Nanobody replacements against RuvA

The target is the Holliday junction branch migration complex subunit RuvA, from Bacillota.

Target sequence: MYAYIIGDVKAIYDGEIILENNGIGYRIFSSLSTISEINTYETYKIYTEYIQRDDGVYLYGFSSEEELEFFKKLTKVSSIGPKAAISLLSTLSVNDLKYSIYNNDLDNLTKAPGIGKKSAGRIILELKDKIDLDFTTPDEKTIENPSMDKDFAVEALVNLGYVKNEVEKVINKMDYNNLQLEEIIKLAMKTLENKR

Starting nanobody, numbered sequentially along the chain: ELQLVESGGGLVQAGGSLTVSCAASGRISGINIAGWSRQAPGKERELVAVIFRDGDTMYADTVKGRFTISRDNAKNTLYLQMNSLKPEDTAMYYCAAVWLRGPVRTYWGQGTQVTVSG

Here is the predicted structure of the unmutated complex.
């Protein structure tokens, strides 16, 4: 049983990572949260859990120990299997999950595909006494609202040391339809550096 | 809270090379923008180089072709290789990390001094 694997990401598929170590390609099933943090052809440490199912043996893995430990807690809840646990971790951060459980927020838990009110209630019931309520971590959910992306892009660039008035001029001229926030910032930086 | 610790600064002759490192207390693979800024005495802090989560890089024109940013996600370390150093590169070099998850958050290290003589 592998506690973690350090290797090169050779491929990313929907819900899975191929992590190569010493000529062995490990098929690791993971959350969208972990997958969003990794790139192909880079080296990562992936924390793993080995699960035997009726149809085979599966390796589950995450970019943080905290996410792996919460995955393990979720899979111990009655009627919550690895697929449901992955759905929860792909939809909500670990901190959002803890907050939802602490506050009996069934509606937030049911945002995860395949999680109904009965399953959400069972998660809350079985895990409420088992969660660590440390909310000081930086693992907050990314806001992906295009109408707010302009304000966040300006804030990020000013924090990096650009002058606010120049940043706003560049951002206000941009057509950022269909662009993610990171892409907006990247394009704005290219424009700002060309004018320096 | 993410902590960034720079190291590798020092005194170097003009035309020389130096690598500065930034060790992170947590994962850097989830950081959306990581990079280096510098502040010379009596001047404003200026951006030097960044690396995005997808691996794209960007450099200030004053260092382009001379400096190289890289990262090692398994070691949670960001690097800046500085070649062909000039006296104008003398500054305190700061590591930065920007998270775009929820509110924008920016973390700075304490800095490492690079002094280029000659």
């Amino acid at each position: 049983m592998y506690a973690y694997i350090i290797g090169d990401v050779k491929a990313i598929y929907d819900g899975e990572i191929i992590l190569e170590n010493n000529g062995i390609g490990y098929r690791i099933f993971s959350s969208l949260s972990t997958i969003s943090e990794i790139n192909t052809y880079e080296t990562y440490k992936i924390y793993t859990e080995y699960i035997q199912r009726d149809d085979g043996v599966y390796l589950y893995g995450f970019s943080s120990e905290e996410e792996l430990e919460f995955f393990k807690k979720l899979t111990k809840v009655s009627s919550i299997g690895p697929k449901a646990a992955i759905s929860l971790l792909s939809t909500l951060s670990v901190n959002d999950l803890k907050y939802s459980i602490y506050n009996n927020d069934l509606d937030n838990l049911t945002k995860a595909p395949g999680i109904g009110k009965k399953s959400a209630g069972r998660i809350i019931l079985e895990l409420k006494d088992k969660i660590d309520l440390d909310f000081t971590t930086p693992d907050e959910k990314t806001i992906e609202n295009p109408s707010m992306d302009k304000d966040f892009a300006v804030e990020a660039l000013v924090n990096l040391g650009y002058v606010k008035n120049e940043v706003e001029k560049v951002i206000n001229k941009m057509d950022y339809n269909n662009l993610q926030l990171e892409e907006i910032i990247k394009l704005a930086m290219k424009t700002l550096e060309n004018k320096r | 809270e993410l902590q960034l610790v720079e190291s590798g600064g020092g005194l170097v002759q003009a035309g020389g090379s130096l690598t500065v490192s930034c060790a992170a207390s947590g994962r850097i693979s989830g950081i959306n923008i990581a990079g280096w800024s510098r502040q010379a005495p009596g001047k404003e802090r200026e951006l030097v180089a960044v690396i995005f989560r997808d691996g794209d890089t960007m450099y200030a024109d004053t260092v382009k072709g001379r400096f190289t940013i890289s990262r090692d996600n398994a070691k949670n370390t960001l690097y800046l290789q500085m070649n062909s150093l000039k006296p104008e590169d003398t500054a305190m070099y700061y590591c930065a990390a920007v998270w775009l998850r929820g509110p924008v958050r920016t973390y700075w290290g304490q800095g490492t001094q690079v002094t280029v003589s000659g």

Every structure and effect here is computed rather than measured, by comparing how a model rates the predicted interfaces.

1. With the starting nanobody as the reference, what follows from changing valine 98 to alanine, tryptophan 99 to glutamate and proline 103 to lysine in CDR3? The variant ranks worse. In the reference, Val98 rests against the target's Leu160, Pro103 grazes its Glu140, and Trp99 has no lasting partner. Shrinking the valine may weaken a hydrophobic contact, but the variant cannot be placed reliably, so the cause stays open.

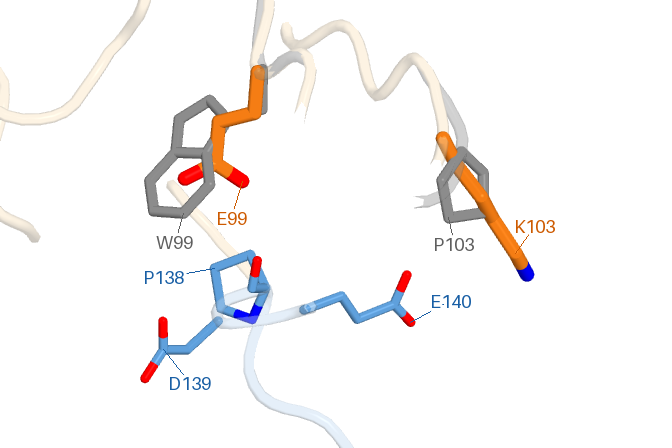
Proline 103 to lysine and tryptophan 99 to glutamate on the reference pose, with old side chains gray, new ones orange, and the target's Pro138, Asp139 and Glu140 blue. Throughout, dashed lines are the polar contacts of just the one model drawn; a bond that most other predictions lack is treated as absent in the text.

2. How does the binder fare on changing serine 29 to lysine, arginine 101 to lysine and arginine 105 to serine? The set is predicted to be neutral. Position 29 in CDR1 moves from the target's Tyr44 to its Ser64. In CDR3, position 101 gives up a salt bridge to target Glu37, and position 105 leaves target Pro138. The binder's Arg27 also loses its bridge to Glu37, suggesting that these charge pairs are dispensable or compensated.

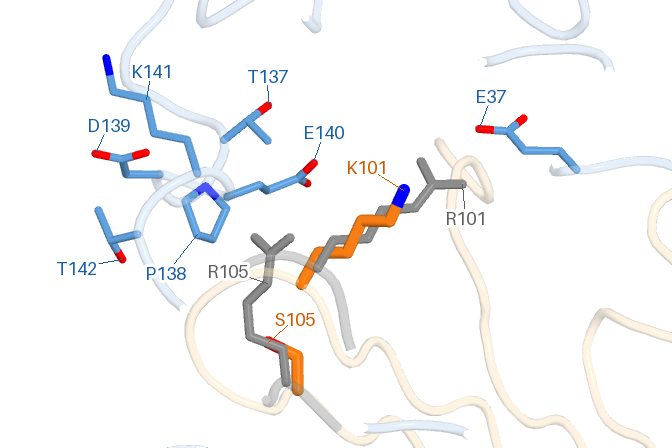
Arginine 101 to lysine and arginine 105 to serine, with target Glu37, Pro138 and Glu140.

3. What about arginine 105 to asparagine alone? The ranking hardly moves. The long arginine lies against the target's Pro138, while the shorter asparagine finds no regular partner, so this loop contact appears to contribute little.

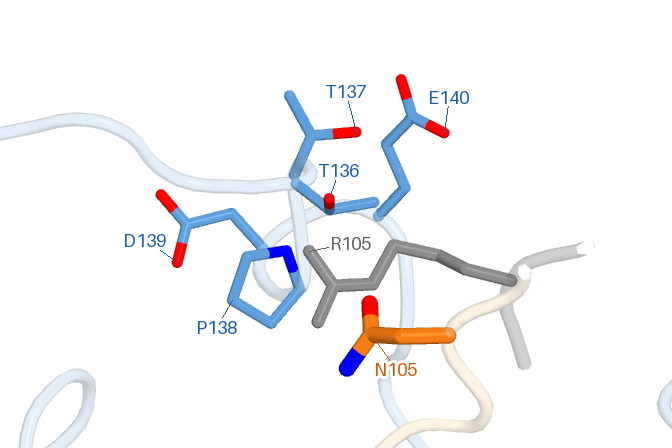
Arginine 105 to asparagine beside the target stretch from Thr136 to Glu140.

4. What does aspartate 56 to serine do in CDR2? Predicted binding stays about level. A salt bridge to the target's Lys186 becomes a hydrogen bond, the pose shifts, and hydrogen bonds to target Ser36 and Tyr44 lapse. A small, uncharged polar group seems an adequate partner for this lysine.

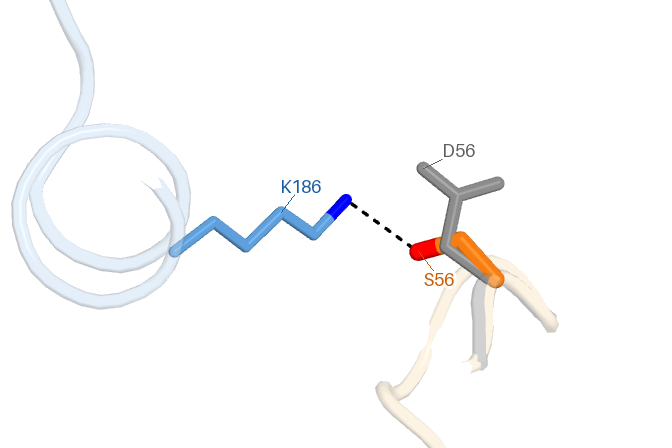
Aspartate 56 to serine at target Lys186, with the old binder laid onto the new pose.

5. What comes of aspartate 54 to proline, glycine 55 to isoleucine and arginine 105 to glutamine? The result is a predicted loss. The reference's Asp54 pairs with target Lys186, Gly55 skims target Asn39 and Glu42, and Arg105 meets target Pro138. The variant has no trustworthy pose to compare. A rigid proline beside a branched isoleucine might distort the CDR2 turn, though neither is tested alone.

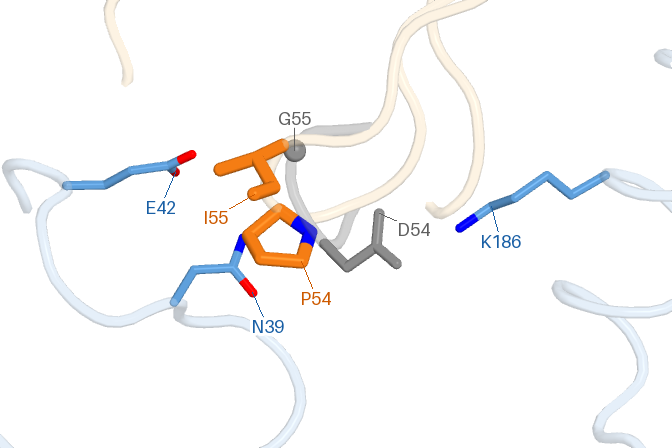
Aspartate 54 to proline and glycine 55 to isoleucine on the reference pose, near target Asn39, Glu42 and Lys186.

6. How does proline 103 to glycine compare? It ranks better and becomes the reference. The proline only brushes the target's Glu140, and the glycine only brushes its Phe152, while the binder's Asn73 loses a hydrogen bond to target Tyr44. These contacts do not explain the gain. A freer backbone may let CDR3 settle with less strain.

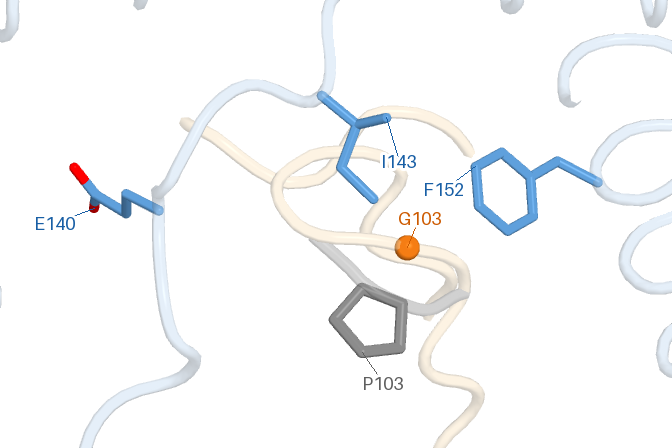
Proline 103 to glycine among target Glu140, Ile143 and Phe152.

7. What is the effect of methionine 58 to valine in CDR2? The variant is predicted to bind better and is carried forward. Both side chains lie against Met189 and Lys190 on a target helix. With valine, the framework's Asp61 gains a backbone hydrogen bond to target Glu193 and contact with Arg196, although some contacts with target Leu160 and Ser36 fade. The compact side chain may let the framework approach the helix more closely.

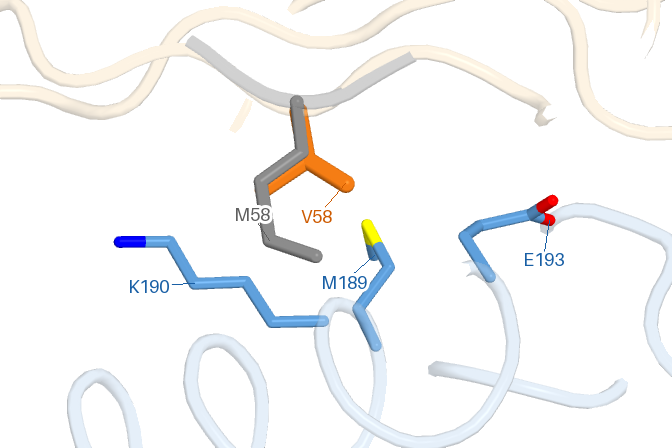
Methionine 58 to valine against target Met189, Lys190 and Glu193, overlaid in the new pose.

8. Where does threonine 106 to isoleucine leave the design? It ranks about the same, and the reference stands. This CDR3 position loses its hydrogen bond to the target's Asn159 but still leans on that residue in a shifted pose. The hydroxyl therefore looks unnecessary.

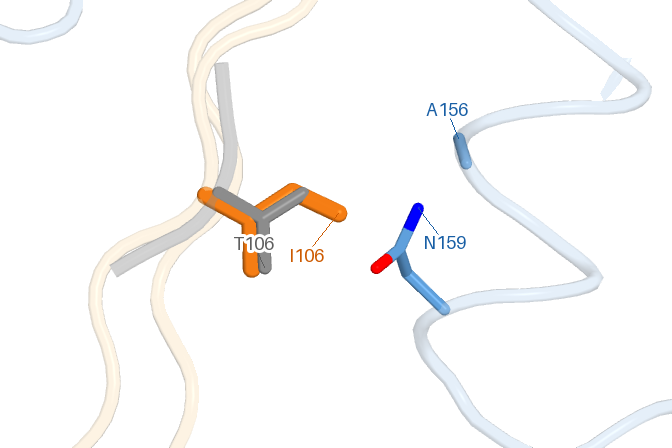
Threonine 106 to isoleucine beside target Ala156 and Asn159, overlaid in the new pose.

9. What happens with aspartate 56 to serine, tryptophan 99 to threonine and glycine 103 to lysine? By the model, this variant is less likely to bind. Ser56 hydrogen-bonds to target Lys186 in place of salt bridges to Lys186 and Lys190, and Thr99 lacks the tryptophan's contact with the target's Tyr99. In the shifted pose, Lys103 pairs with target Glu42 and rests on Tyr44. A new salt bridge evidently does not ensure a gain. Losing glycine's flexibility is one possible cost, but it is not isolated.

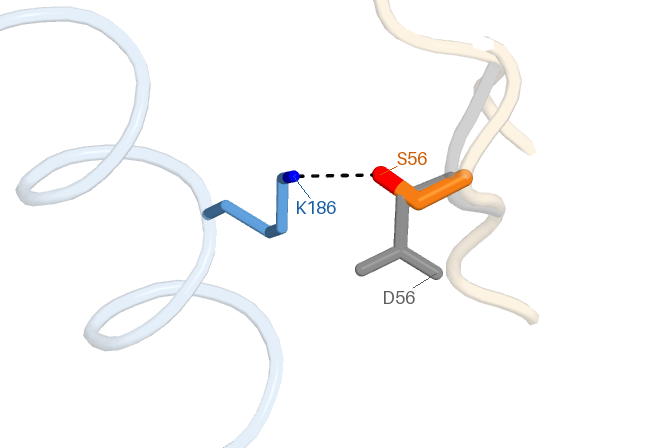
Aspartate 56 to serine next to target Lys186, overlaid in the new pose.

10. What results from alanine 34 to leucine, threonine 57 to isoleucine and threonine 106 to isoleucine? Together they give a predicted gain, and all three enter the reference. Neither Leu34 in CDR1 nor Ile57 in CDR2 holds a contact with the target, and Ile106 again rests on target Asn159 without a hydrogen bond. The interface offers no clear explanation. Since Ile106 alone is neutral in step 8, the others may help by supporting the binder's loops.

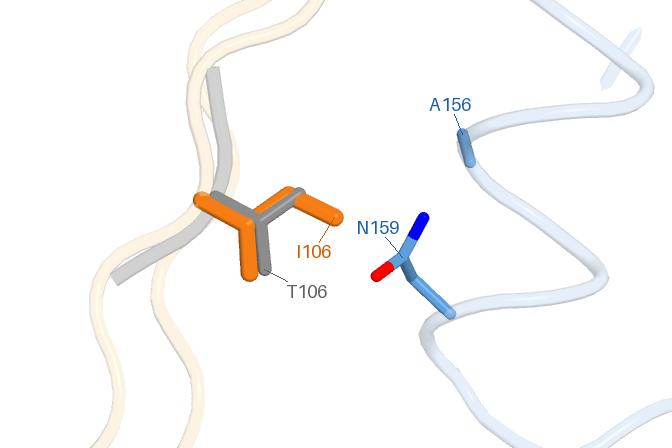
Threonine 106 to isoleucine with target Ala156 and Asn159, overlaid in the new pose.

11. How does aspartate 54 to glutamine fare? It is predicted to be neutral. The aspartate forms a salt bridge with the target's Lys186 but also sits near its negatively charged Glu182. Glutamine engages neither as the pose shifts, so lost attraction and relieved repulsion may cancel.

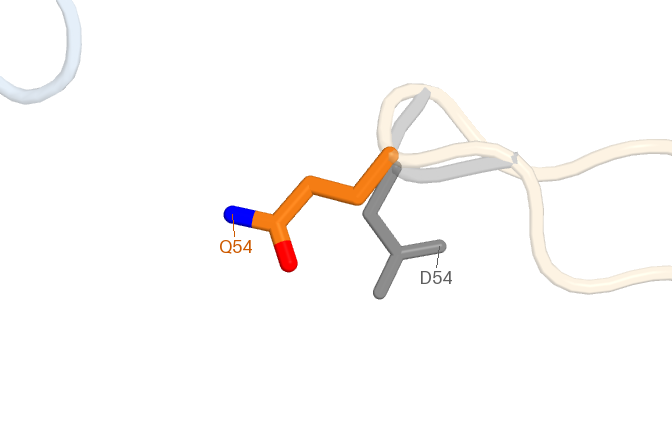
Aspartate 54 to glutamine in the new pose, with no target residue near enough to draw.

12. And aspartate 54 to glycine? Again the ranking is essentially unchanged. Glycine makes only glancing contact with target Asn39 and Glu182, while the binder's Lys64 gains a hydrogen bond to target Asn194. Position 54 apparently needs no side chain.

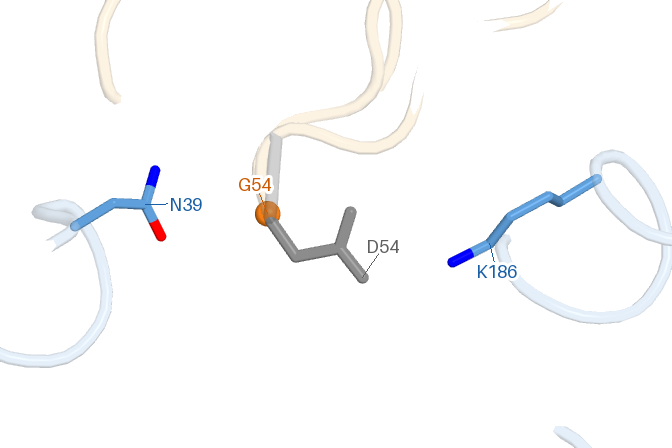
Aspartate 54 to glycine near target Asn39 and Lys186.

13. What do arginine 53 to phenylalanine, glycine 102 to alanine and arginine 105 to glycine do together? The variant is predicted to bind far worse. Arg53 ties CDR2 to the target's Ser36 and Asn39 through hydrogen bonds. Phe53 instead lies along target Thr136 to Pro138, its backbone bonds to target Glu182, and the pose moves. Positions 102 and 105 both lose touch with the target. The aromatic ring may draw CDR2 out of place, though the CDR3 replacements could share the blame.

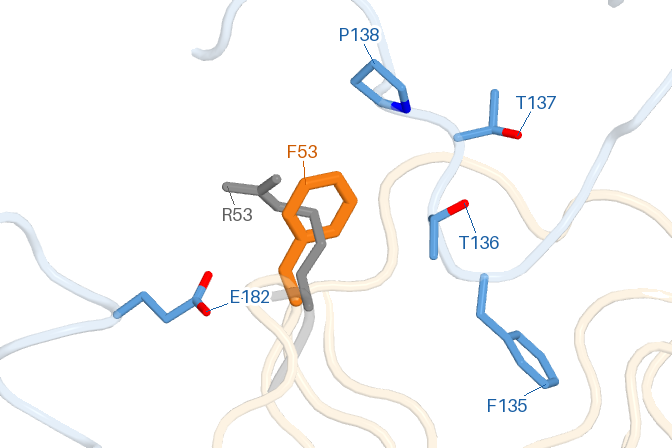
Arginine 53 to phenylalanine with target Phe135 to Pro138 and Glu182, overlaid in the new pose.

14. What follows from alanine 96 to phenylalanine, glycine 103 to valine and valine 104 to leucine? The predicted loss is large. Phe96 presses on target Leu160, Val103 meets target Glu140, and Leu104 trades target Phe152 for Glu155 while keeping Ala156. Meanwhile, the framework's Ser37 and Leu47 lose their hydrogen bonds to the backbone of Leu160. The added bulk in CDR3 plausibly wedges the framework away.

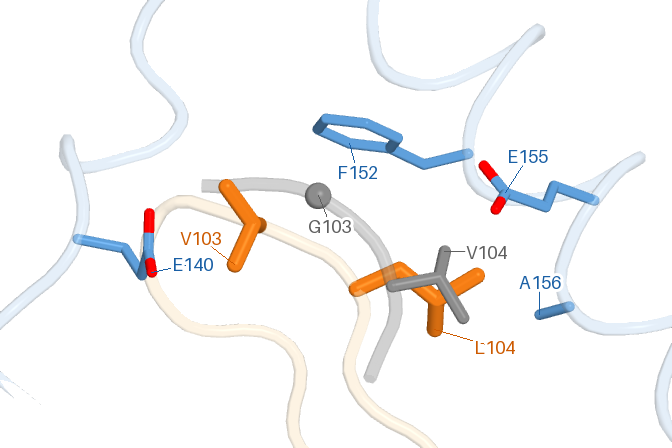
Valine 104 to leucine and glycine 103 to valine among target Glu140, Phe152, Glu155 and Ala156.

15. What does tryptophan 99 to glutamate do by itself? The model finds binding about as likely as before. The ring's contact with target Pro138 disappears, and the binder's Arg101 gains a salt bridge to target Asp139. This hints that the loss in step 1 involves the other replacements, although the reference differs.

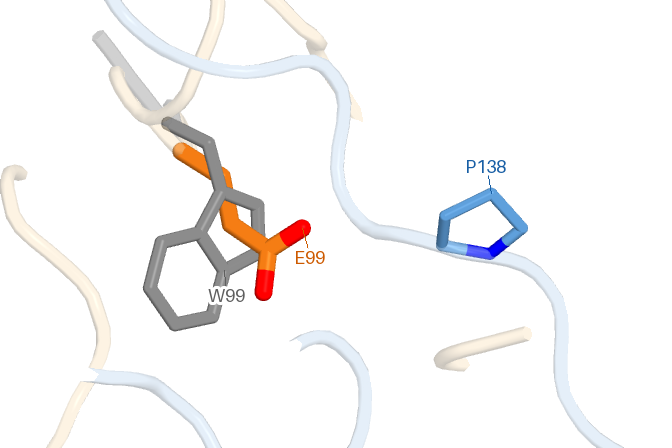
Tryptophan 99 to glutamate beside target Pro138.

16. How does the design respond to phenylalanine 52 to leucine, aspartate 54 to serine and aspartate 56 to serine? It ranks far worse. Phe52 spans Glu182, Ile185, Lys186 and Met189 on the target helix, whereas leucine misses the hydrophobic Ile185 and Met189. Ser54 adds hydrogen bonds, but both salt bridges to Lys186 go, as do the framework's bonds to target Leu160. Each aspartate is replaceable singly, which points toward the missing ring, although removing both charges may also matter.

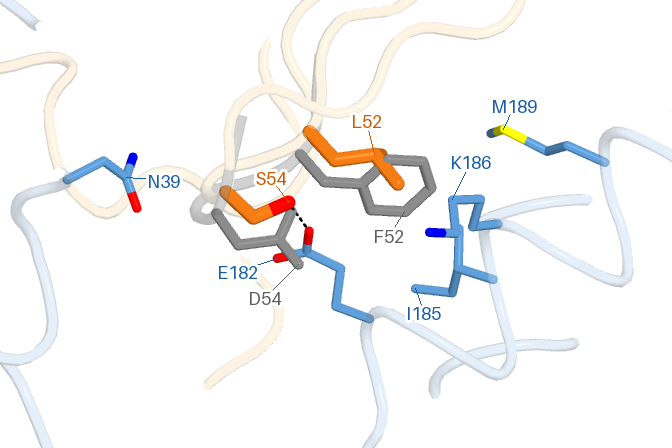
Phenylalanine 52 to leucine and aspartate 54 to serine, facing target Asn39, Glu182, Ile185, Lys186 and Met189.

17. What is the effect of arginine 101 to asparagine? Neither a gain nor a loss is predicted. Arginine here lies against the target's Glu140, and asparagine makes no persistent contact. As with position 105, touching this target loop seems optional.

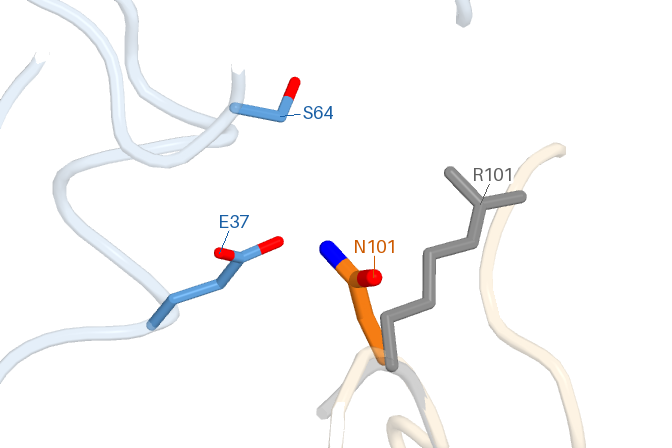
Arginine 101 to asparagine with target Glu37 and Ser64, overlaid in the new pose.

18. What about leucine 100 to tyrosine in CDR3? This replacement is predicted to be strongly deleterious. Both side chains touch the target's Leu181, Glu182 and Ile185, but with tyrosine the binder's Asn32 loses its hydrogen bond to Glu182, and its Leu47 leaves target Met189. The larger, hydroxyl-bearing ring probably fits this patch poorly and disturbs the surrounding interface.

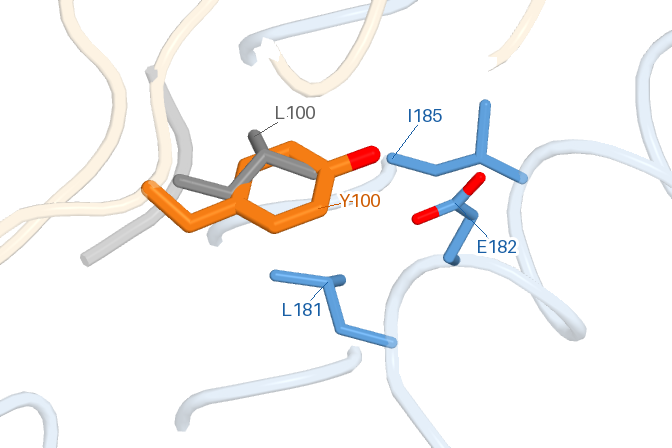
Leucine 100 to tyrosine against target Leu181, Glu182 and Ile185.

The best design overall is the reference from step 10, which ranks far better than the start and has a confidently predicted interface. It carries Leu34, Ile57, Val58, Gly103 and Ile106.

Final sequence: ELQLVESGGGLVQAGGSLTVSCAASGRISGINILGWSRQAPGKERELVAVIFRDGDIVYADTVKGRFTISRDNAKNTLYLQMNSLKPEDTAMYYCAAVWLRGGVRIYWGQGTQVTVSG

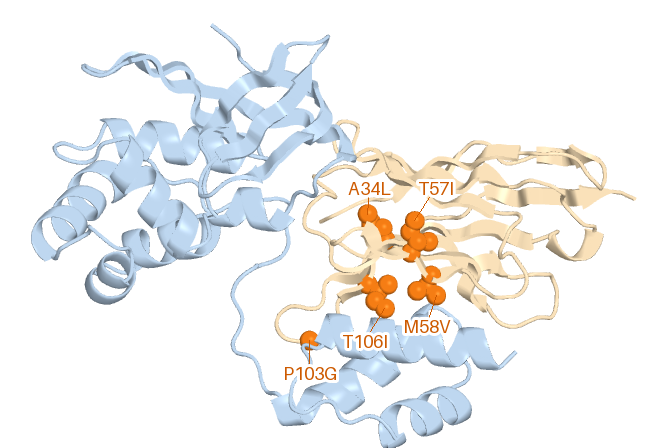
The final complex, with the target pale blue, the binder pale orange, and side chains that differ from the start as orange spheres.

The predictions favor a binder that covers the target helix from Leu181 to Glu193 with closely fitted hydrophobic side chains. Single replacements support leucine over tyrosine at binder position 100 and valine over methionine at 58. A combined replacement suggests keeping phenylalanine at 52 and perhaps at least one aspartate at 54 or 56, facing target Lys186. Glycine is favored at binder position 103, and Leu34, Ile57 and Ile106 are favored as a set. On less direct evidence, the binder's Arg53 is worth keeping, as are its small Ala96 and Val104, which may leave the framework room to hydrogen-bond to target Leu160.

Binder positions 99, 101 and 105, which touch the target loop around Pro138 and Glu140, each tolerate a polar replacement with little predicted effect. The changes to avoid, by the model, are added bulk where CDR3 meets the target helices, a stiffened CDR2 turn, and the joint removal of CDR2's aromatic ring and acidic side chains.